# Changes to a minibinder against the ZAP-70 SH2 domain

The target was the SH2 domain of the human tyrosine-protein kinase ZAP-70.

Target sequence: FFYGSISRAEAEEHLKLAGMADGLFLLRQCLRSLGGYVLSLVHDVRFHHFPIERQLNGTYAIAGGKAHCGPAELCEFYSRDPDGLPCNLRKPC

Starting binder sequence: QKSKYEGLSEEEMDDLKNMFSFQALHMRRRLEKQIKAAKKAAKKSKKARKNYKKRKKKLKKRYKRQMKKLKKKFQQ

Modelled complex:
Amino acid sequence: FFYGSISRAEAEEHLKLAGMADGLFLLRQCLRSLGGYVLSLVHDVRFHHFPIERQLNGTYAIAGGKAHCGPAELCEFYSRDPDGLPCNLRKPC
Amino acid sequence: QKSKYEGLSEEEMDDLKNMFSFQALHMRRRLEKQIKAAKKAAKKSKKARKNYKKRKKKLKKRYKRQMKKLKKKFQQ
Repeated sequence: FFYGSISRAEAEEHLKLAGMADGLFLLRQCLRSLGGYVLSLVHDVRFHHFPIERQLNGTYAIAGGKAHCGPAELCEFYSRDPDGLPCNLRKPC
Repeated sequence: QKSKYEGLSEEEMDDLKNMFSFQALHMRRRLEKQIKAAKKAAKKSKKARKNYKKRKKKLKKRYKRQMKKLKKKFQQ
């Protein structure tokens, strides 16, 4: 589910081709922040993009969310608990 | 007073919208979990049921204050 340094538009194209099901997601590097990521998620046939910030202590979080040891751990958490996401992560793109 | 969002790209504006919605939904779901936990505890006695009603009212009031602060932060 990790797509590297793709743009928002490229991420949305991948999600379109994969079927736009609720909970379809991918992870990508944030082009505007060093060491950051973006979680791109489909819900209600819409795209939702959540920047994941790298904290000073080396943990990762969506603003206002729980800190995680890494982007993979973040995705595992949100697969079980949507928290602030519109739905939980269900299917990697 | 200048617009907080002047000069932002469409992508940057969408990021701000998602940050607001993430935090709002987090607070809503936290409230729901706290009410559910208080309701589960209230099944044990009449006194616990009275405490549940009081606790639920407090949680909703706190949620309302937190949402007001969040909206002010994002001015939406």

All structures and binding outcomes described here were predicted by computation rather than measured.

## F22L and R29W

After F22L and R29W, predicted affinity was far lower than for the starting design, which remained the template (the best design so far). In the binder's first helix, Phe22 had nestled among target Phe50, Ile62, Gly65, Tyr78, Gly84 and Leu85, while Arg29 had hydrogen-bonded to the target backbone at Asp83, Leu85 and Pro86. The mutant could not be placed reliably. Leucine may have underfilled the hydrophobic site, and tryptophan cannot reproduce arginine's spread of hydrogen bonds.

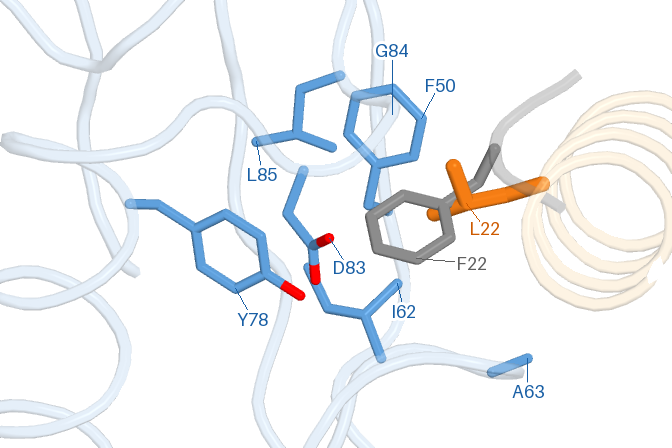
F22L, with the old side chain gray, the new one orange and target residues, including Phe50, Ile62 and Tyr78, blue. Dashes in these pictures mark polar contacts in a single prediction; the description keeps to bonds found in a majority of the models.

## E11D and F22T

Following E11D and F22T, modelled binding was greatly reduced, and no dependable complex emerged. Binder Glu11 had formed salt bridges with target Arg8 and Arg32; aspartate kept the charge but shortened its reach. Small, polar threonine was probably a poor substitute for the Phe22 ring, although the two effects were not separated.

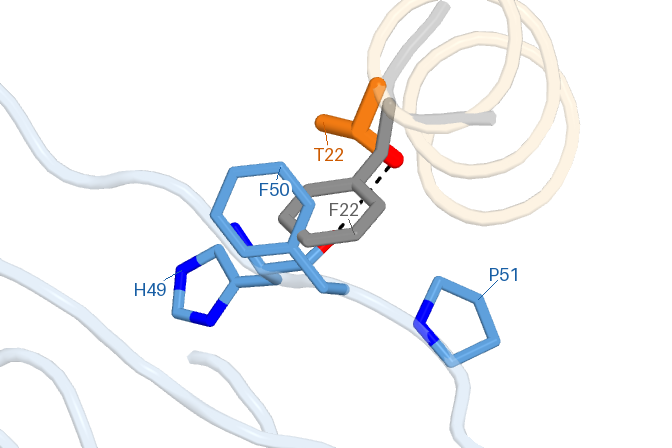
F22T near target His49, Phe50 and Pro51, with the old binder laid onto the new pose.

## E12Q, S21A and S45H

Our calculations indicated that E12Q, S21A and S45H were together roughly neutral toward complex formation, and the template stayed. Binder Gln12 rested against target Arg32 without the former salt bridge. Binder Glu11 and Asp15 also lost their bridges to that arginine, while Ser9 gained a hydrogen bond to it, suggesting that charge pairing there was replaceable. Position 21 still grazed target Gly84, and loop position 45 made no lasting contact.

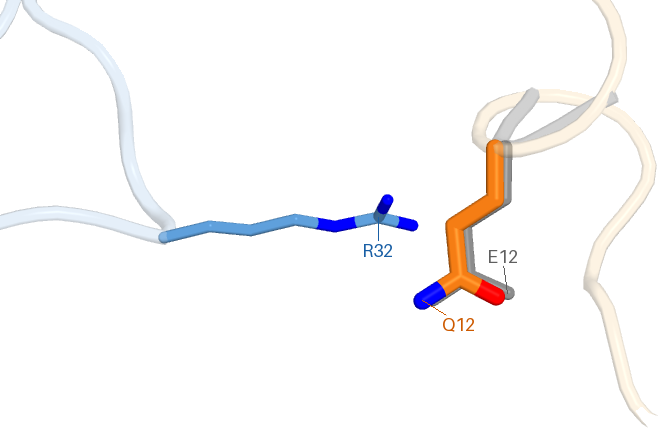
E12Q beside target Arg32.

## L25N

After L25N, predicted affinity was about the same, and the change was not kept. Like leucine, binder Asn25 lay against target Gly84, and its amide added a hydrogen bond to that residue's backbone. The cost of desolvating the amide, or packing lost elsewhere at target Arg8, Pro51 and Gly64, may have offset the gain.

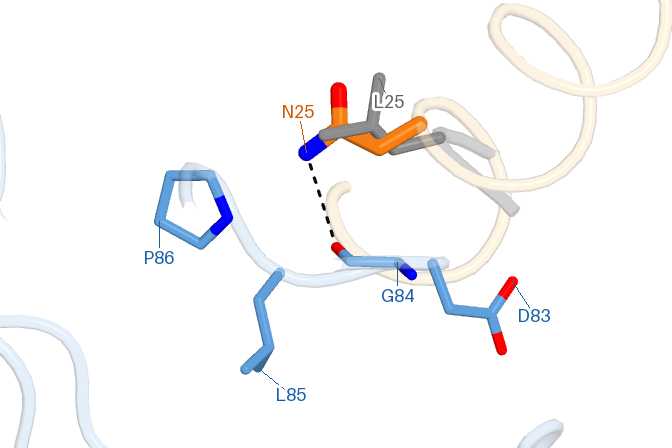
L25N beside the target loop from Asp83 to Pro86.

## D14T

Following D14T, computed binding was reduced, and the binder's position became uncertain. Binder Asp14 had leaned on Arg8, in a target helix, and formed a salt bridge with it. Neutral threonine could not preserve that pairing, so this single change suggested that the carboxylate mattered.

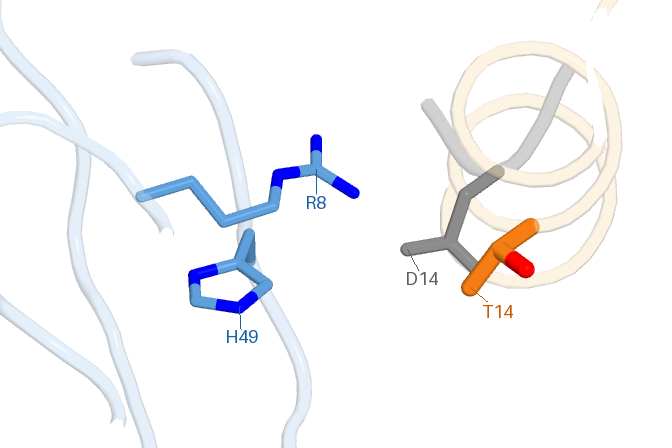
D14T near target Arg8 and His49.

## D15W and R29N

Our calculations indicated that D15W with R29N disfavored complex formation, leaving no well-defined arrangement. Binder Asp15 had bridged to target Arg8 and Arg32 and touched Pro51. Tryptophan put uncharged bulk beside this basic patch, while asparagine was probably too short to reach the backbone groups held by binder Arg29. Either could have caused the loss.

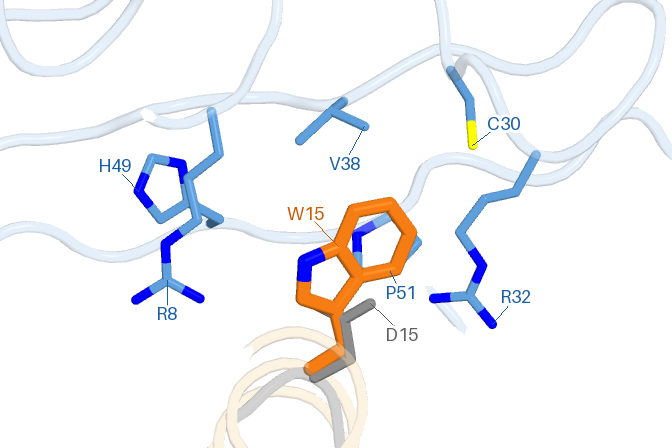
D15W among target residues including Arg8, Arg32, His49 and Pro51.

## M19I

After M19I, predicted affinity was higher, and the mutant became the template. Binder Met19 had contacted Ala63 in a target loop, whereas Ile19 settled against Pro51 in a strand. The branched, less flexible side chain may have fitted the proline ring well while giving up less freedom on binding.

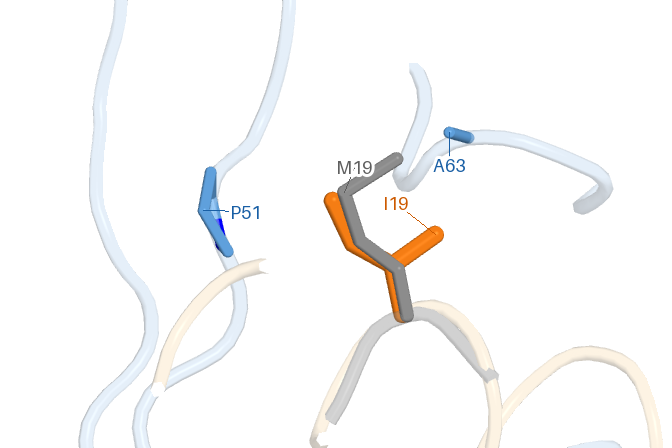
M19I with target Pro51 and Ala63.

## L25N and H26R

Following L25N and H26R, modelled binding was essentially unaltered, so neither was retained. Binder His26 had hydrogen-bonded to target Asp83; arginine formed a salt bridge there and reached the backbone of Gly64. Asn25 again bonded to the target backbone at Gly84. However, binder Ile19 lost its packing against target Pro51, as did binder Gln23 against Ala63, possibly cancelling the polar gains.

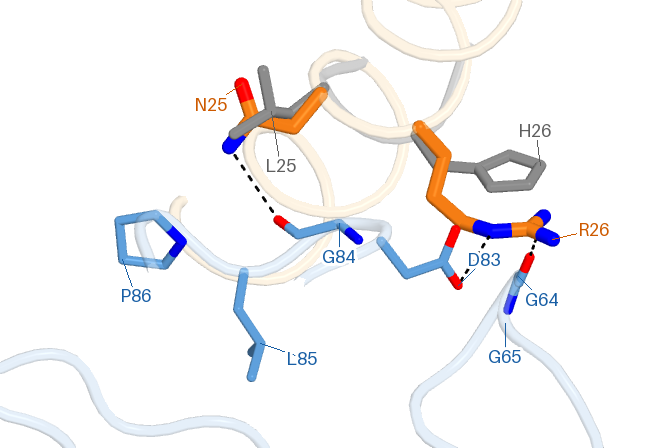
H26R and L25N near target Gly64, Gly65, Asp83 and Gly84.

## I19T and R30Q

Our calculations indicated that I19T with R30Q was about neutral toward complex formation, and the template stood. The smaller Thr19 only brushed target Pro51 and Ala63. Gln30 came just within reach of target Asp83, against which binder Arg29 now also packed. Either these contacts compensated, or close packing at position 19 was dispensable.

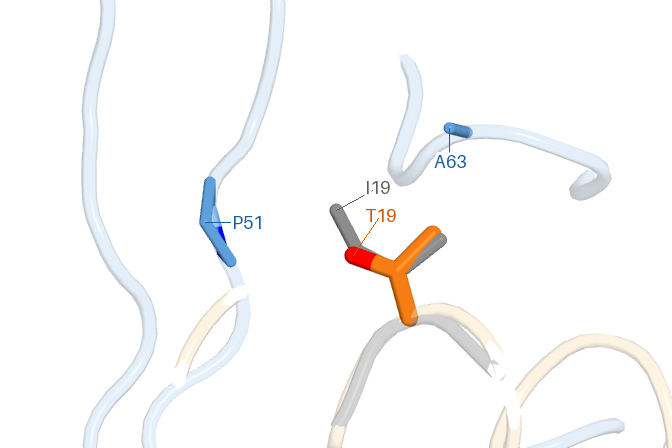
I19T with target Pro51 and Ala63.

## L16V, K40N and K73A

After L16V, K40N and K73A, predicted affinity was slightly higher, and all three entered the template. Binder positions 16 and 40 lay in the first helix and position 73 in the second. None engaged the target steadily before or after, so the contacts did not explain the small gain.

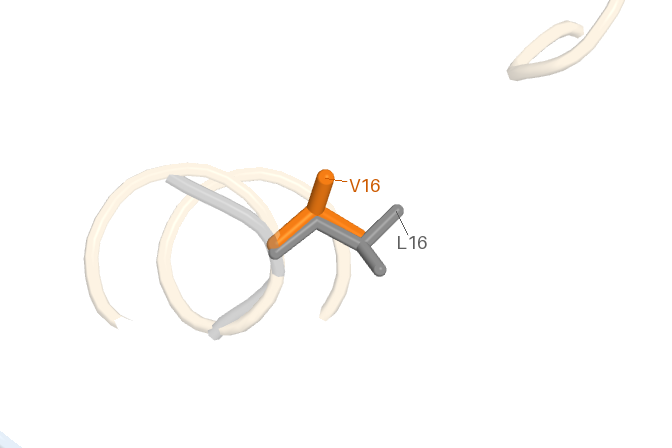
L16V, with no target residue close enough to be drawn.

## E11W, E12D and Q23H

Following E11W, E12D and Q23H, computed binding was sharply reduced, with no trustworthy placement of the binder. Tryptophan removed the charge that had paired binder Glu11 with target Arg8, whereas Glu12 had only skimmed Arg32. Binder Gln23 had lain along target Ala63 and Gly64 and hydrogen-bonded to the Ala63 backbone, a geometry that histidine might not match. No single change could be blamed.

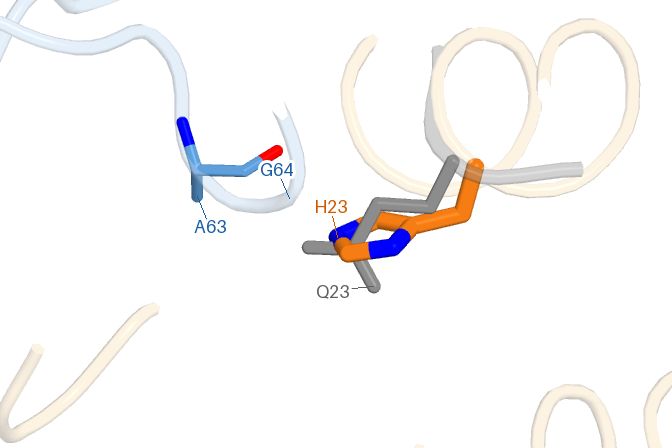
Q23H beside target Ala63 and Gly64.

## F22A and R29N

Our calculations indicated that F22A with R29N strongly disfavored complex formation, and the bound geometry was unresolved. Alanine removed the binder's ring from the site lined by target Phe50, Ile62, Tyr78 and Leu85, and asparagine shortened the reach toward the Asp83 loop. Hydrophobic packing and backbone recognition probably suffered together.

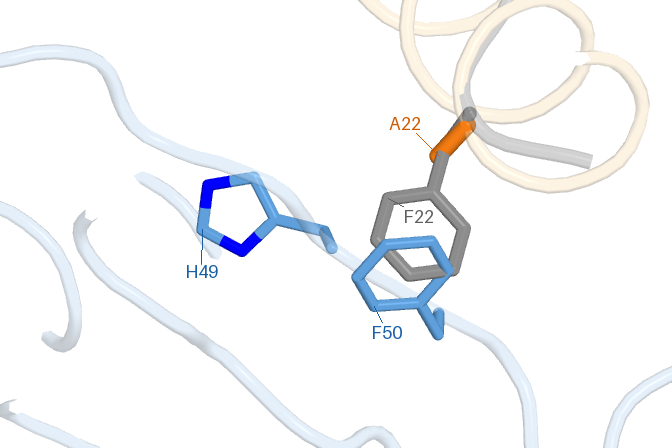
F22A near target His49 and Phe50, with the old binder laid onto the new pose.

## L25E

After L25E, expected affinity was about the same, and the template kept leucine. Binder Glu25 preserved the contact with target Gly84, and Arg29 gained a hydrogen bond to the target backbone at Pro86. Tolerance of both asparagine and glutamate suggested that position 25 sat at a partly exposed rim.

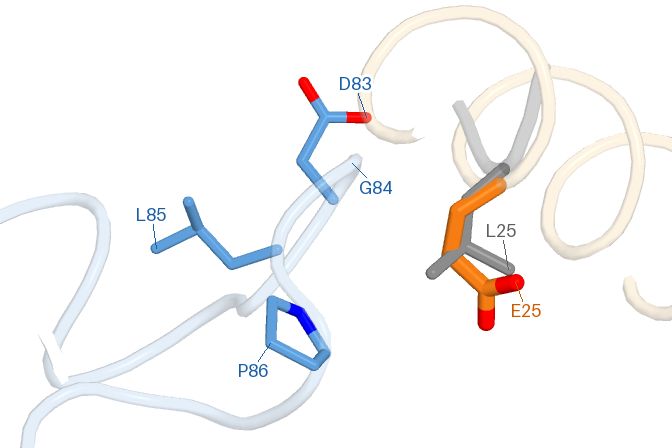
L25E beside target Asp83, Gly84, Leu85 and Pro86.

## S21A and K57R

Following S21A and K57R, modelled binding was slightly enhanced, and both were carried forward. Binder Ala21, like serine, made only glancing contact with target Gly84, and position 57 in the second helix had no steady partner on the target. Alanine's preference for helices may have helped, but S21A was not isolated and had earlier appeared in a neutral mutant.

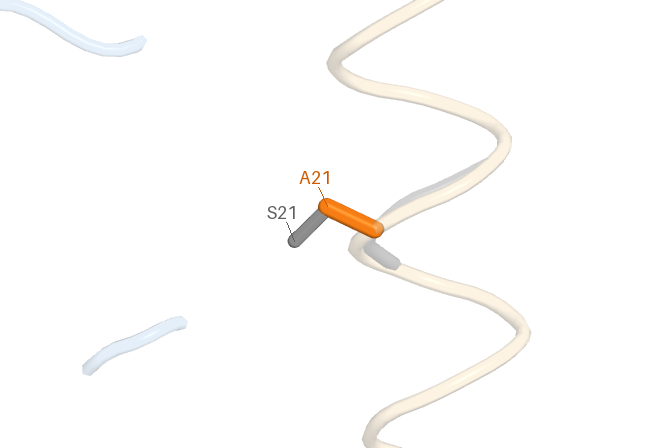
S21A, with no target residue near enough to be shown.

## F22H and L25M

Our calculations indicated that F22H with L25M strongly disfavored complex formation, yielding no convincing bound structure. Because binder position 25, beside target Gly84, had accepted less conservative changes, histidine was the likelier cause. Its ring, though aromatic, is smaller and more polar than phenylalanine's, and presumably suited target Phe50, Ile62 and Leu85 poorly.

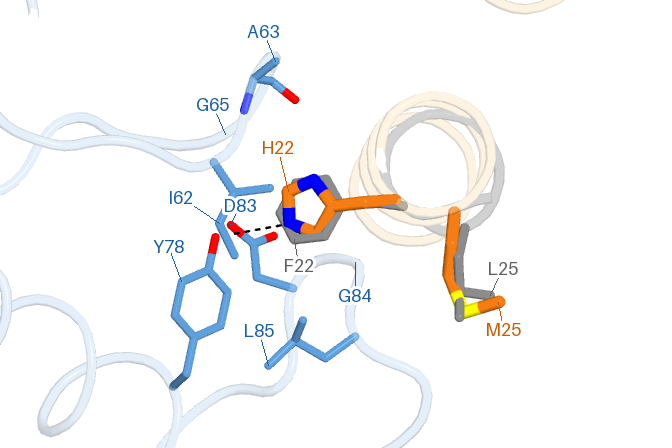
F22H and L25M near target Ile62, Tyr78, Gly84 and Leu85.

## F20Y and K71R

After F20Y and K71R, predicted affinity was higher, and this mutant became the template. Neither position, one in each binder helix, held a steady target contact before or after. Binder Arg29 gained packing against target Asp83 and a backbone hydrogen bond at Pro86, but each had also appeared in neutral mutants, so the cause remained unclear.

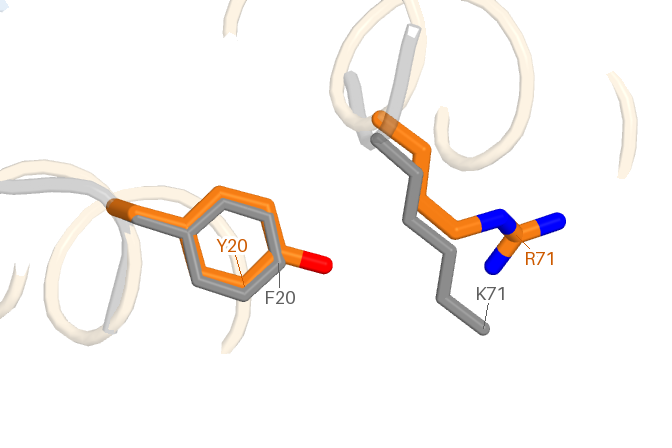
F20Y and K71R, with no target residue close enough to appear.

## L25N, H26R and Y63L

Following L25N, H26R and Y63L, computed binding was reduced, and the mutant was set aside. Binder Asn25 again bonded to target Gly84, and Arg26 to Gly64 and Asp83, but binder Glu12 and Asp14 lost packing against target Arg32 and Arg8, respectively. The first two changes had been neutral together, so losing Tyr63, which had no steady target contact, may have disturbed the binder's second helix. The template had also changed since then, which weakened that inference.

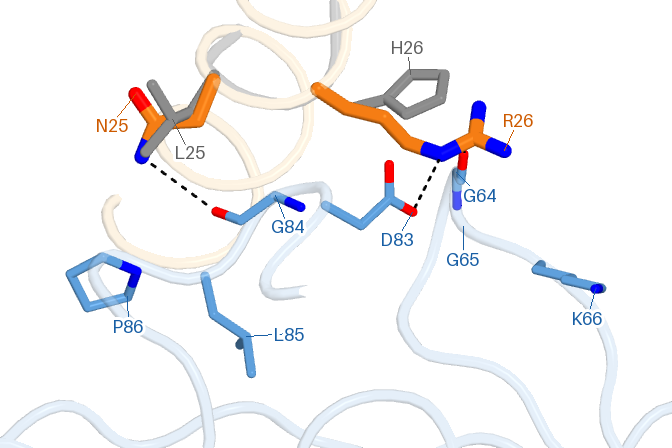
H26R and L25N near target Gly64, Gly65, Asp83 and Gly84.

## H26R

Our calculations indicated that H26R alone was roughly neutral toward complex formation, and histidine stayed. Arginine again made a salt bridge with target Asp83 and a hydrogen bond to the Gly64 backbone, but binder Arg29 lost its packing on Asp83 and its bond to Pro86. The neighboring arginines may simply have traded contacts along the same target loop.

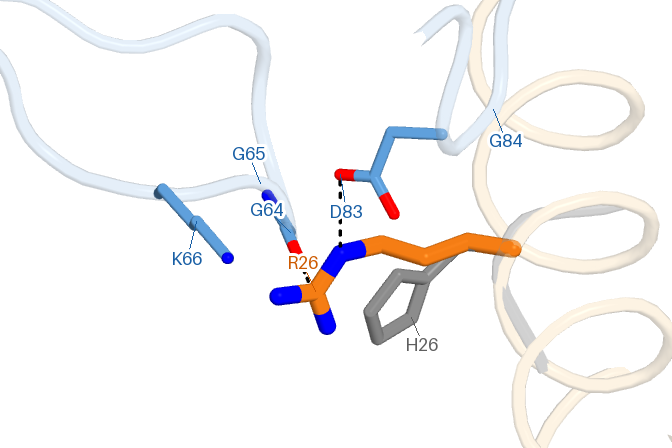
H26R with target Gly64, Gly65, Lys66, Asp83 and Gly84.

## The final design

The best design was the template that emerged from F20Y and K71R, which also carried L16V, M19I, S21A, K40N, K57R and K73A. It was predicted to bind far better than the starting design, through a confidently modelled interface.

Final binder sequence: QKSKYEGLSEEEMDDVKNIYAFQALHMRRRLEKQIKAAKNAAKKSKKARKNYKKRKRKLKKRYKRQMKKLRKAFQQ

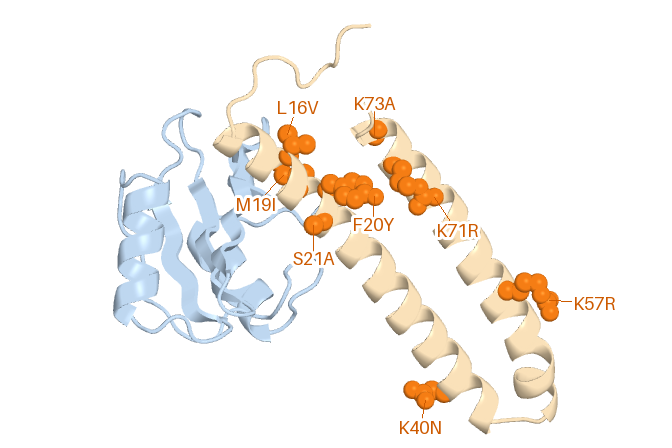
The final complex, with the target pale blue, the binder pale orange and side chains that differ from the start as orange spheres.

## What the predictions favored

The predictions favored a single contacting helix with phenylalanine at position 22, set among target Phe50, Ile62, Tyr78 and Leu85. Every mutant with a smaller or more polar residue there fared far worse, although each carried a second change. Nearby, binder Asn18 and Gln23 offered amides to the target backbone at His49 and Ala63, and isoleucine at position 19, against target Pro51, outperformed methionine.

On one side of this center, the favored designs presented acidic residues at positions 11, 14 and 15 to target Arg8 and Arg32, with the clearest evidence for Asp14. On the other, binder His26, Arg29 and Lys33 supplied hydrogen bonds and positive charge to the target loop from Asp81 to Pro86. Position 25 was permissive, and extra polar contacts from positions 25 and 26 brought no predicted benefit, whereas several gains came from grouped changes outside the main contacts.

The predictions argued chiefly against shrinking Phe22 or making it polar, and against removing the charge of Asp14. Less directly, through combined changes, they disfavored tryptophan at positions 11 and 15 and the replacement of Gln23 or Arg29.